Engineer: How does an antibody hold a site that mixes greasy helical side chains with acidic loops? That is the problem on this histidine phosphatase family protein from Flavobacteriales.

The target sequence is: MPKKLITLLVLVFGFQSCQIAQKGELFTIYLVRHSEKDLASENEADPPLTKCGKQRSESLSRFLEDVKLDAIYSTDYSRTINTAKPTANSKELKIEKYNPRDLVGFSKLLIDAKKDVLVVGHSNTTGVLAGLLIGEELGEIDLDIYDRIYQVVISNENGRLHVFHSPFACKE

The starting Fv is: VH: QVQLVQSGAEVKKPGASVKVSCKASGYTFTNAFMHWVRQAPGQRPEWMGWIHPELDLIKYSQKFQDRVNLTRDTSASTVFMELINLRFEDTAIYYCIRLNDLGPWGQGTLVTVSS VL: EIVLTQSPLSLPVTLGQPASISCRSSQDLLRSTGEYSLNWFQQRPGQSPRRLIYKASNRDSGVPDRFSGSGSGTDFTLRISRVEAEDIGVYYCMQAKRLTLTFGQGTRLEIK

Here is the predicted structure of the unmutated complex.
């Protein structure tokens, strides 16, 4: 007669693997709107950065100089890509693209990846995405605000938001 | 002032569908989440999902995800909730809700599913 | 999923006496802003729900001061200092953390 004791042990091992939760994984997401765009550009759909916008983008790179980043994300617009570019060059990271029309999916991707990242978006997407990451309703960034930096610290899918202002100001 | 005005009561047969509208005024329609909740007779309210009208972002509750469709018409400041393959237990008052410190509920739309 | 459990489910009271309703959450309701995502609603017979309390303790506009909310973490309480006849109805706690809404079972308040 075969003994059935070994079959029960296999089931017990399966349940134990489900109990191994990851230790408190702490990771940080930095979110910014693209820097100042050229309102006089003939390309109204995809205007480039102004000179000041390029300088603000360099200032962002200095702000993040001692922050370890694992990835950098941008929407597929000149202004968002070029806002990310000084940081990407300094960190030797590629700029990965995301779809601003699927922020629900993107927020899940960020939470599941558990990486320290920079995300560059738009006035109407950056606050909404920060809100999705912390499970709260956040509004748009006013069109004249370019100095806001959202820091979202996530632990065990719970997010905490800090809001900073870049000290950089455009000279005129 | 914020106002949410819903379409009128409907009577439907099992297997049909219903589309309830919610017209918003008194705030910037496009940049705020709109939630849908229903309350069956004698039951607690239950959440069905939300839509962000400007970005067309949508999240459904797991219970309704196969039967509910949220859409919007930004030019009319209106969101829509469609529920398909109606059953008797779908008889309820359906509400749109804007959640903030002053977010009102819509007046409610009674949907009756009767053979 | 965040589950809210109310007690009692039925609350008969004498006019002019105080009433208390408890709501327990399966998860901490503290938001990143330092505020609790816990609301209290009143539903009078035949009417739509009316918000009484938001952020655990803030009274909504037009709500009489005999209504108060308290609590933290996972345990919350709605108090009515002196019950009046118009307070008859069902009371719900509701949470909106993570942009999803869940409601307690409701507490039916009745006058003895």
């Amino acid at each position: 007669m075969p003994k059935k004791l070994i079959t029960l042990l296999v089931l017990v091992f399966g349940f134990q693997s489900c109990q191994i939760a990851q230790k408190g994984e702490l990771f940080t997401i930095y979110l910014v709107r693209h820097s100042e765009k050229d309102l006089a550009s003939e390309n109204e759909a995809d205007p480039p950065l102004t000179k000041c916008g390029k300088q603000r983008s360099e200032s962002l790179s200095r702000f993040l100089e001692d922050v370890k980043l694992d990835a950098i994300y941008s929407t597929d617009y000149s202004r968002t890509i070029n806002t990310a570019k000084p940081t990407a060059n300094s960190k030797e990271l590629k700029i990965e693209k995301y779809n601003p029309r699927d922020l629900v999916g993107f927020s899940k991707l960020l939470i599941d990846a558990k990486k320290d990242v920079l995300v560059v978006g738009h006035s109407n997407t950056t606050g909404v995405l920060a809100g999705l990451l912390i499970g709260e309703e956040l509004g748009e960034i006013d069109l004249d605000i370019y100095d806001r930096i959202y820091q979202v610290v996530i632990s065990n899918e719970n997010g905490r938001l800090h809001v900073f202002h870049s000290p950089f100001a455009c000279k005129e | 002032q914020v106002q949410l005005v819903q379409s009128g009561a409907e009577v439907k047969k099992p297997g049909a569908s219903v589309k309830v509208s919610c017209k918003a005024s008194g705030y910037t329609f496009t940049n705020a989440f709109m939630h849908w909740v229903r309350q069956a007779p004698g039951q607690r309210p239950e959440w069905m999902g939300w839509i962000h009208p400007e970005l067309d972002l949508i999240k459904y509750s797991q219970k309704f995800q196969d039967r509910v469709n949220l859409t919007r018409d930004t030019s009319a400041s209106t969101v829509f909730m469609e529920l398909i393959n109606l059953r008797f237990e779908d008889t309820a008052i359906y509400y749109c809700i804007r959640l903030n410190d002053l977010g009102p509920w819509g007046q409610g739309t009674l949907v009756t599913v009767s053979s | 999923e965040i589950v809210l459990t109310q007690s009692p489910l039925s609350l008969p009271v004498t006019l002019g006496q105080p009433a208390s309703i408890s709501c327990r959450s399966s998860q901490d309701l503290l938001r990143s802003t330092g505020e609790y995502s816990l609301n209290w609603f009143q539903q009078r017979p035949g009417q739509s729900p009316r918000r009484l309390i938001y952020k655990a303790s803030n009274r909504d506009s037009g709500v009489p001061d005999r209504f108060s909310g308290s609590g933290s973490g996972t345990d919350f309480t709605l108090r009515i200092s002196r019950v009046e006849a118009e307070d008859i109805g069902v009371y719900y706690c509701m949470q909106a953390k993570r942009l999803t809404l869940t409601f307690g079972q409701g507490t039916r308040l009745e006058i003895k």

Analyst: It has to cover nonpolar surface while leaving polar groups with partners. All structures and binding changes here are computed, not observed. Numbering is sequential along each chain.

Engineer: Would heavy-chain L55F with L57I help or hurt the interaction?

Analyst: Hurt, badly, in the prediction. In CDR-H2, Leu55 rests on target Asn124, Thr125 and Val128, and Leu57 on Asp102 and Leu103. The variant has no reliable pose. A ring or earlier branching may fit poorly, but the mutations cannot be separated.

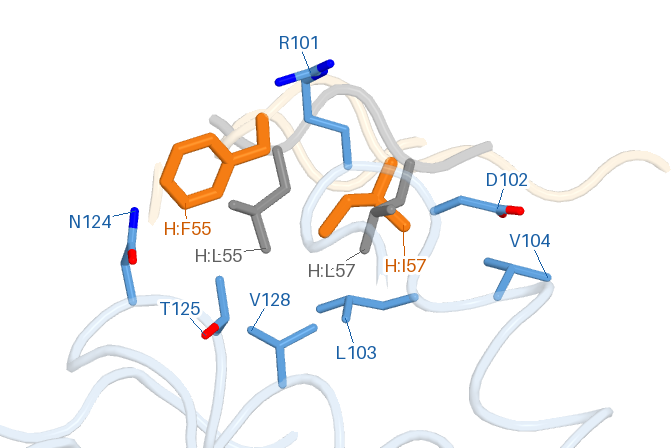
Heavy-chain L55F and L57I overlaid on the earlier pose near target Leu103 and Thr125, with old side chains gray, new ones orange and target residues blue. Only one of the repeated predictions is pictured each time, with dashes for its possible hydrogen bonds; the text counts only contacts that most of the models share.

Engineer: Does heavy-chain L99V with light-chain R31S hurt binding?

Analyst: No, it is predicted to help, and this becomes the current lead. In CDR-H3, Val99 only grazes target Glu137, as leucine does. In CDR-L1, Arg31 leans on target Glu136, while serine scarcely reaches it. Light-chain Arg98 also loses a hydrogen bond to the target's Glu157 backbone. These contacts don't explain the gain.

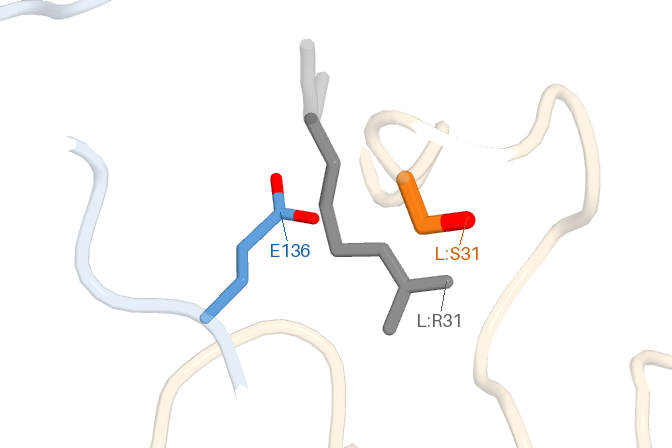
Light-chain R31S beside target Glu136.

Engineer: Could heavy-chain L57V with light-chain S32K cost some grip?

Analyst: Yes, the modelled grip loosens sharply. Light-chain Ser32 hydrogen-bonds to target Glu136 and sits against Leu161, while heavy-chain Leu57 meets Asp102 and Leu103. No dependable complex emerges. Lysine may crowd the serine's spot, or valine may fall short.

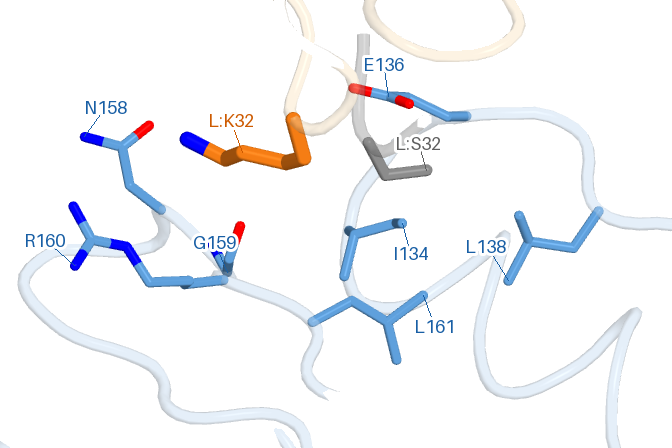
Light-chain S32K near target Glu136 and Leu161.

Engineer: Is binding diminished with heavy-chain L55I and light-chain L30M?

Analyst: Yes, greatly, by prediction, and the placement becomes uncertain. Light-chain Leu30 has no steady target contact, so I suspect isoleucine's shape against target Thr125 and Val128, though methionine could disturb CDR-L1.

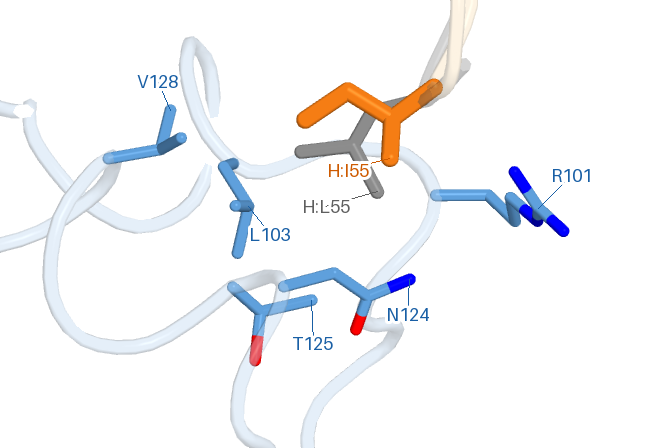
Heavy-chain L55I near target Asn124, Thr125 and Val128.

Engineer: Would heavy-chain W50Y with light-chain R98T help or hurt?

Analyst: Hurt, by a wide computed margin. Heavy-chain Trp50 covers target Leu132. Arg98, in CDR-L3, hydrogen-bonds to the target's Ile134 backbone and lies along Gly135. Both replacements are smaller and might lose that reach, but no trustworthy pose shows it.

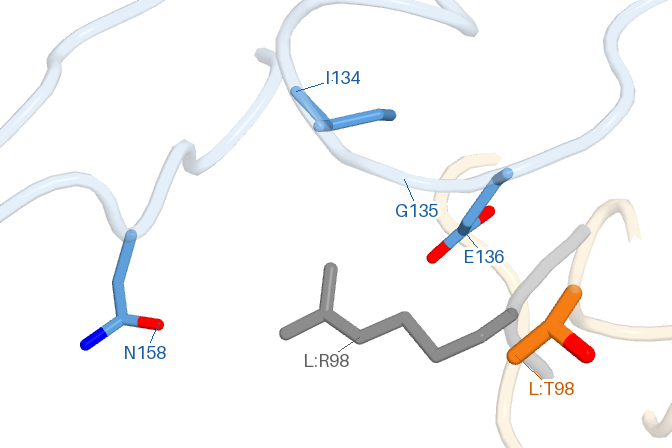
Light-chain R98T near target Ile134 and Gly135.

Engineer: Does heavy-chain N100K hurt binding?

Analyst: No, predicted binding improves, making this the current lead. Asparagine brushes target Glu137; lysine brushes both it and Gly139. Light-chain Lys97 gains contact with target Glu136, while heavy-chain Asn31 leaves Glu140. Positive charge in CDR-H3 plausibly suits this acidic loop, though no salt bridge appears.

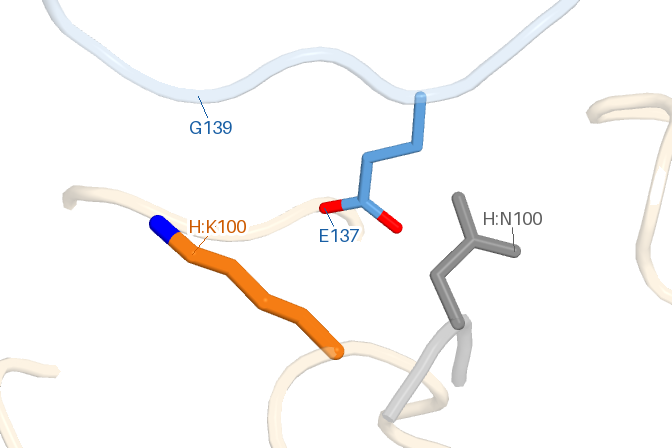
Heavy-chain N100K beside target Glu137 and Gly139.

Engineer: Could light-chain L99E cost some grip?

Analyst: Yes, much of it, the model says. This CDR-L3 leucine makes a backbone-to-backbone hydrogen bond with target Gly135 and nestles against Glu136 and Glu137. Glutamate yields no convincing pose, probably because it brings negative charge to those acids.

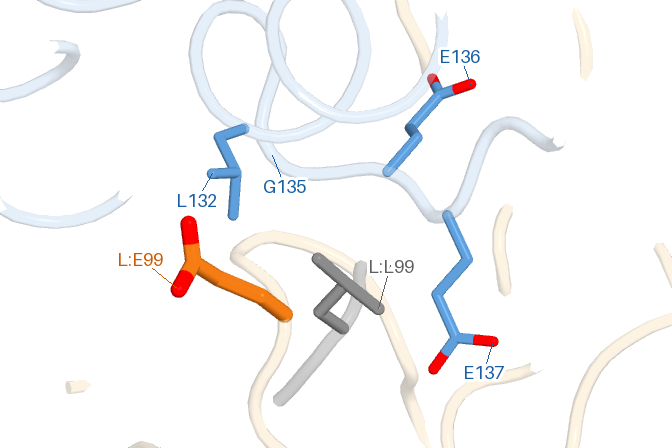
Light-chain L99E near target Gly135, Glu136 and Glu137.

Engineer: Is binding diminished with heavy-chain F33L and light-chain S32D?

Analyst: Yes, the predicted loss is large. In CDR-H1, Leu33 keeps phenylalanine's contact and backbone hydrogen bond with target Glu137 but misses Val128. Light-chain Asp32 loses serine's hydrogen bonding to target Glu136 and only skims the surface. Repulsion is plausible, although either mutation could be responsible.

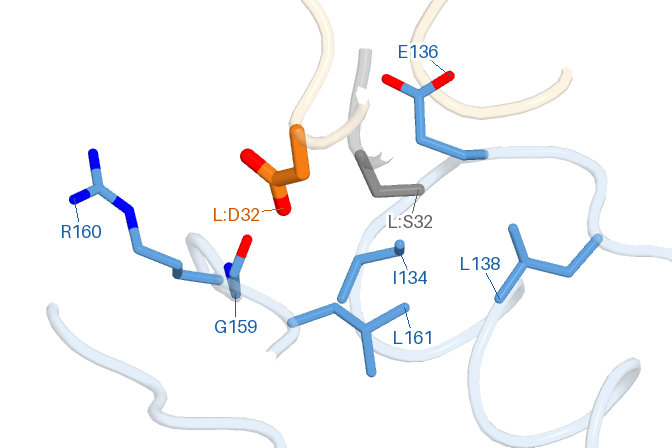
Light-chain S32D near target Glu136 and Leu161.

Engineer: Would heavy-chain L55F with light-chain S32L help or hurt?

Analyst: Hurt, severely, as modelled, with no settled pose. Heavy-chain Leu55 normally fits against target Thr125 and Val128, so a ring may crowd it. Light-chain Leu32 lacks a hydroxyl for target Glu136. Like lysine and aspartate, it may be too large there.

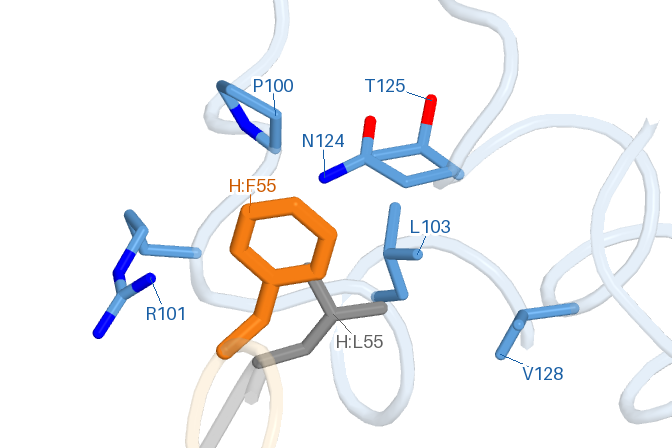
Heavy-chain L55F overlaid on the earlier pose near target Thr125 and Val128.

Engineer: Does light-chain R98Y hurt binding?

Analyst: Yes, predicted binding falls. Tyr98 hydrogen-bonds to target Asn158 and, backbone to backbone, to Gly135, but arginine's bond to the Ile134 backbone goes. Light-chain Lys97 also leaves target Glu136. Arginine's reach and charge, which threonine also lacks, seem worth more than the new bonds.

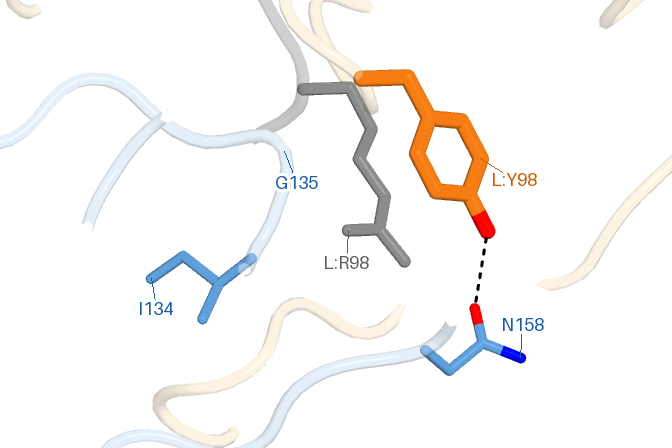
Light-chain R98Y near target Ile134, Gly135 and Asn158.

Engineer: Could heavy-chain A32S with F33W cost some grip?

Analyst: Yes, the computed grip loosens drastically. Ala32 hardly meets target Glu137, whereas Phe33 spans Val128 and Glu137. The variant cannot be placed with confidence. Tryptophan's double ring may be too bulky, though serine could contribute.

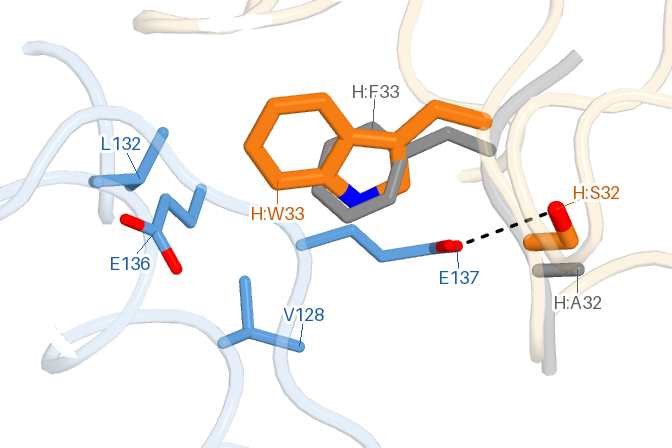
Heavy-chain F33W and A32S near target Val128 and Glu137.

Engineer: Is binding diminished with heavy-chain E54R and light-chain L99F?

Analyst: Yes, steeply, in the model. Heavy-chain Arg54 turns a like-charge approach to target Glu140 into a salt bridge, but gives up glutamate's hydrogen bonds to Arg101 and Asn124. Light-chain Phe99 extends to target Gly131 and Leu132, yet loses the backbone bond to Gly135. The lost bonds may outweigh the gains.

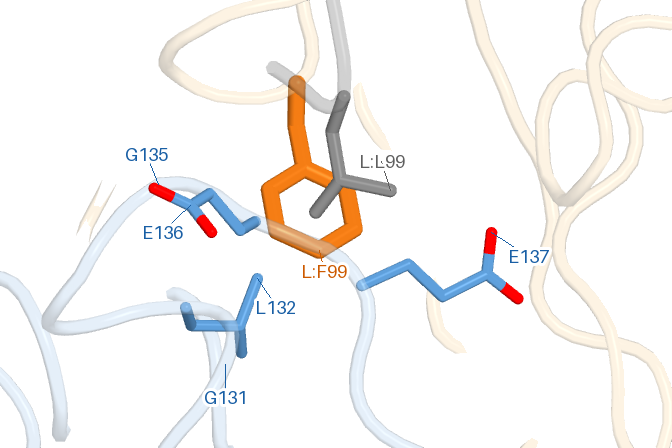
Light-chain L99F near target Gly131, Leu132 and Gly135.

Engineer: Would heavy-chain F33Y with H52Y help or hurt?

Analyst: Help, according to the prediction, so this becomes the current lead. In CDR-H2, His52 just brushes target Val128, whereas Tyr52 settles on it and hydrogen-bonds to Glu140. Tyr33 leaves Val128 but keeps its hold on Glu137. A ring bearing a hydroxyl suits this greasy-to-acidic boundary, though neither mutation is isolated.

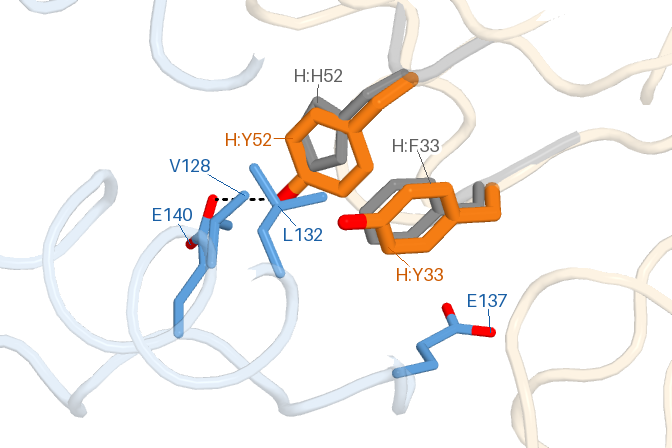
Heavy-chain F33Y and H52Y near target Val128, Glu137 and Glu140.

Engineer: Does heavy-chain D56R with L57R hurt binding?

Analyst: Yes, heavily, by prediction, leaving no credible pose. Asp56 has no steady target contact, but Leu57 covers target Asp102, Leu103 and Val104. Arginine would put charge on a largely nonpolar patch near target Arg101. Together with the isoleucine and valine designs, this hints that leucine's shape matters.

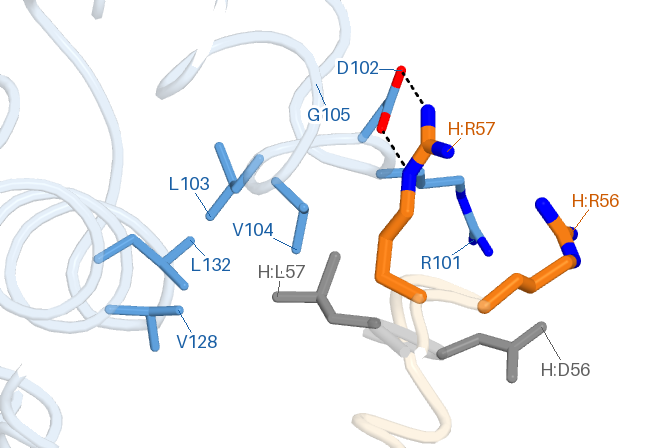
Heavy-chain L57R and D56R near target Asp102, Leu103 and Val104.

Engineer: Could heavy-chain L55H cost some grip?

Analyst: Yes, the predicted grip loosens. Histidine trades leucine's contact with target Thr125 for contact with Asn124 and a hydrogen bond to its backbone. Leucine's nonpolar fit seems preferable, and phenylalanine and isoleucine may not reproduce it either.

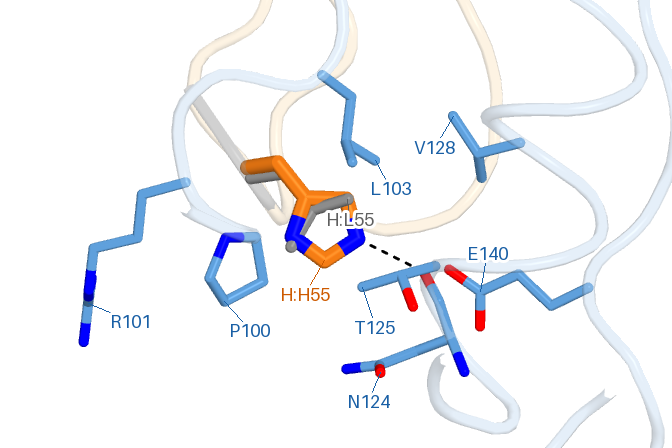
Heavy-chain L55H near target Asn124 and Thr125.

Engineer: Which design is best overall?

Analyst: The one carrying heavy-chain F33Y, H52Y, L99V and N100K with light-chain R31S. It is predicted to bind far better than the start, with a confidently modelled interface.

Its sequence is: VH: QVQLVQSGAEVKKPGASVKVSCKASGYTFTNAYMHWVRQAPGQRPEWMGWIYPELDLIKYSQKFQDRVNLTRDTSASTVFMELINLRFEDTAIYYCIRVKDLGPWGQGTLVTVSS VL: EIVLTQSPLSLPVTLGQPASISCRSSQDLLSSTGEYSLNWFQQRPGQSPRRLIYKASNRDSGVPDRFSGSGSGTDFTLRISRVEAEDIGVYYCMQAKRLTLTFGQGTRLEIK

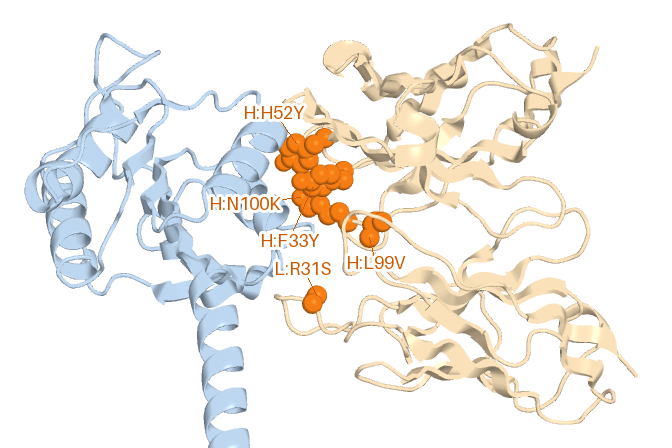
The final complex, with the target pale blue, the binder pale orange and side chains that differ from the start as orange spheres.

Engineer: What does this target want from a binder?

Analyst: The predictions favor nonpolar cover from the heavy chain: Trp50 on target Leu132, Leu55 on Thr125, and Leu57 on Leu103 and Val104. Heavy-chain Tyr33 and Tyr52 supply single rings that engage target Glu137 and Glu140, Glu54 hydrogen-bonds to Arg101 and Asn124, and Lys100 adds positive charge near the acidic loop.

On the light chain, they favor small, polar Ser32 at target Glu136, long, basic Arg98 at the Ile134 backbone, and Leu99 holding its backbone against Gly135.

They disfavor acids facing target Glu136, reshaping those interface leucines, and trading established hydrogen bonds for bulk or a salt bridge. Many of these preferences rest on paired mutations, so they are less certain than those at heavy-chain 55 and 100 and light-chain 98 and 99.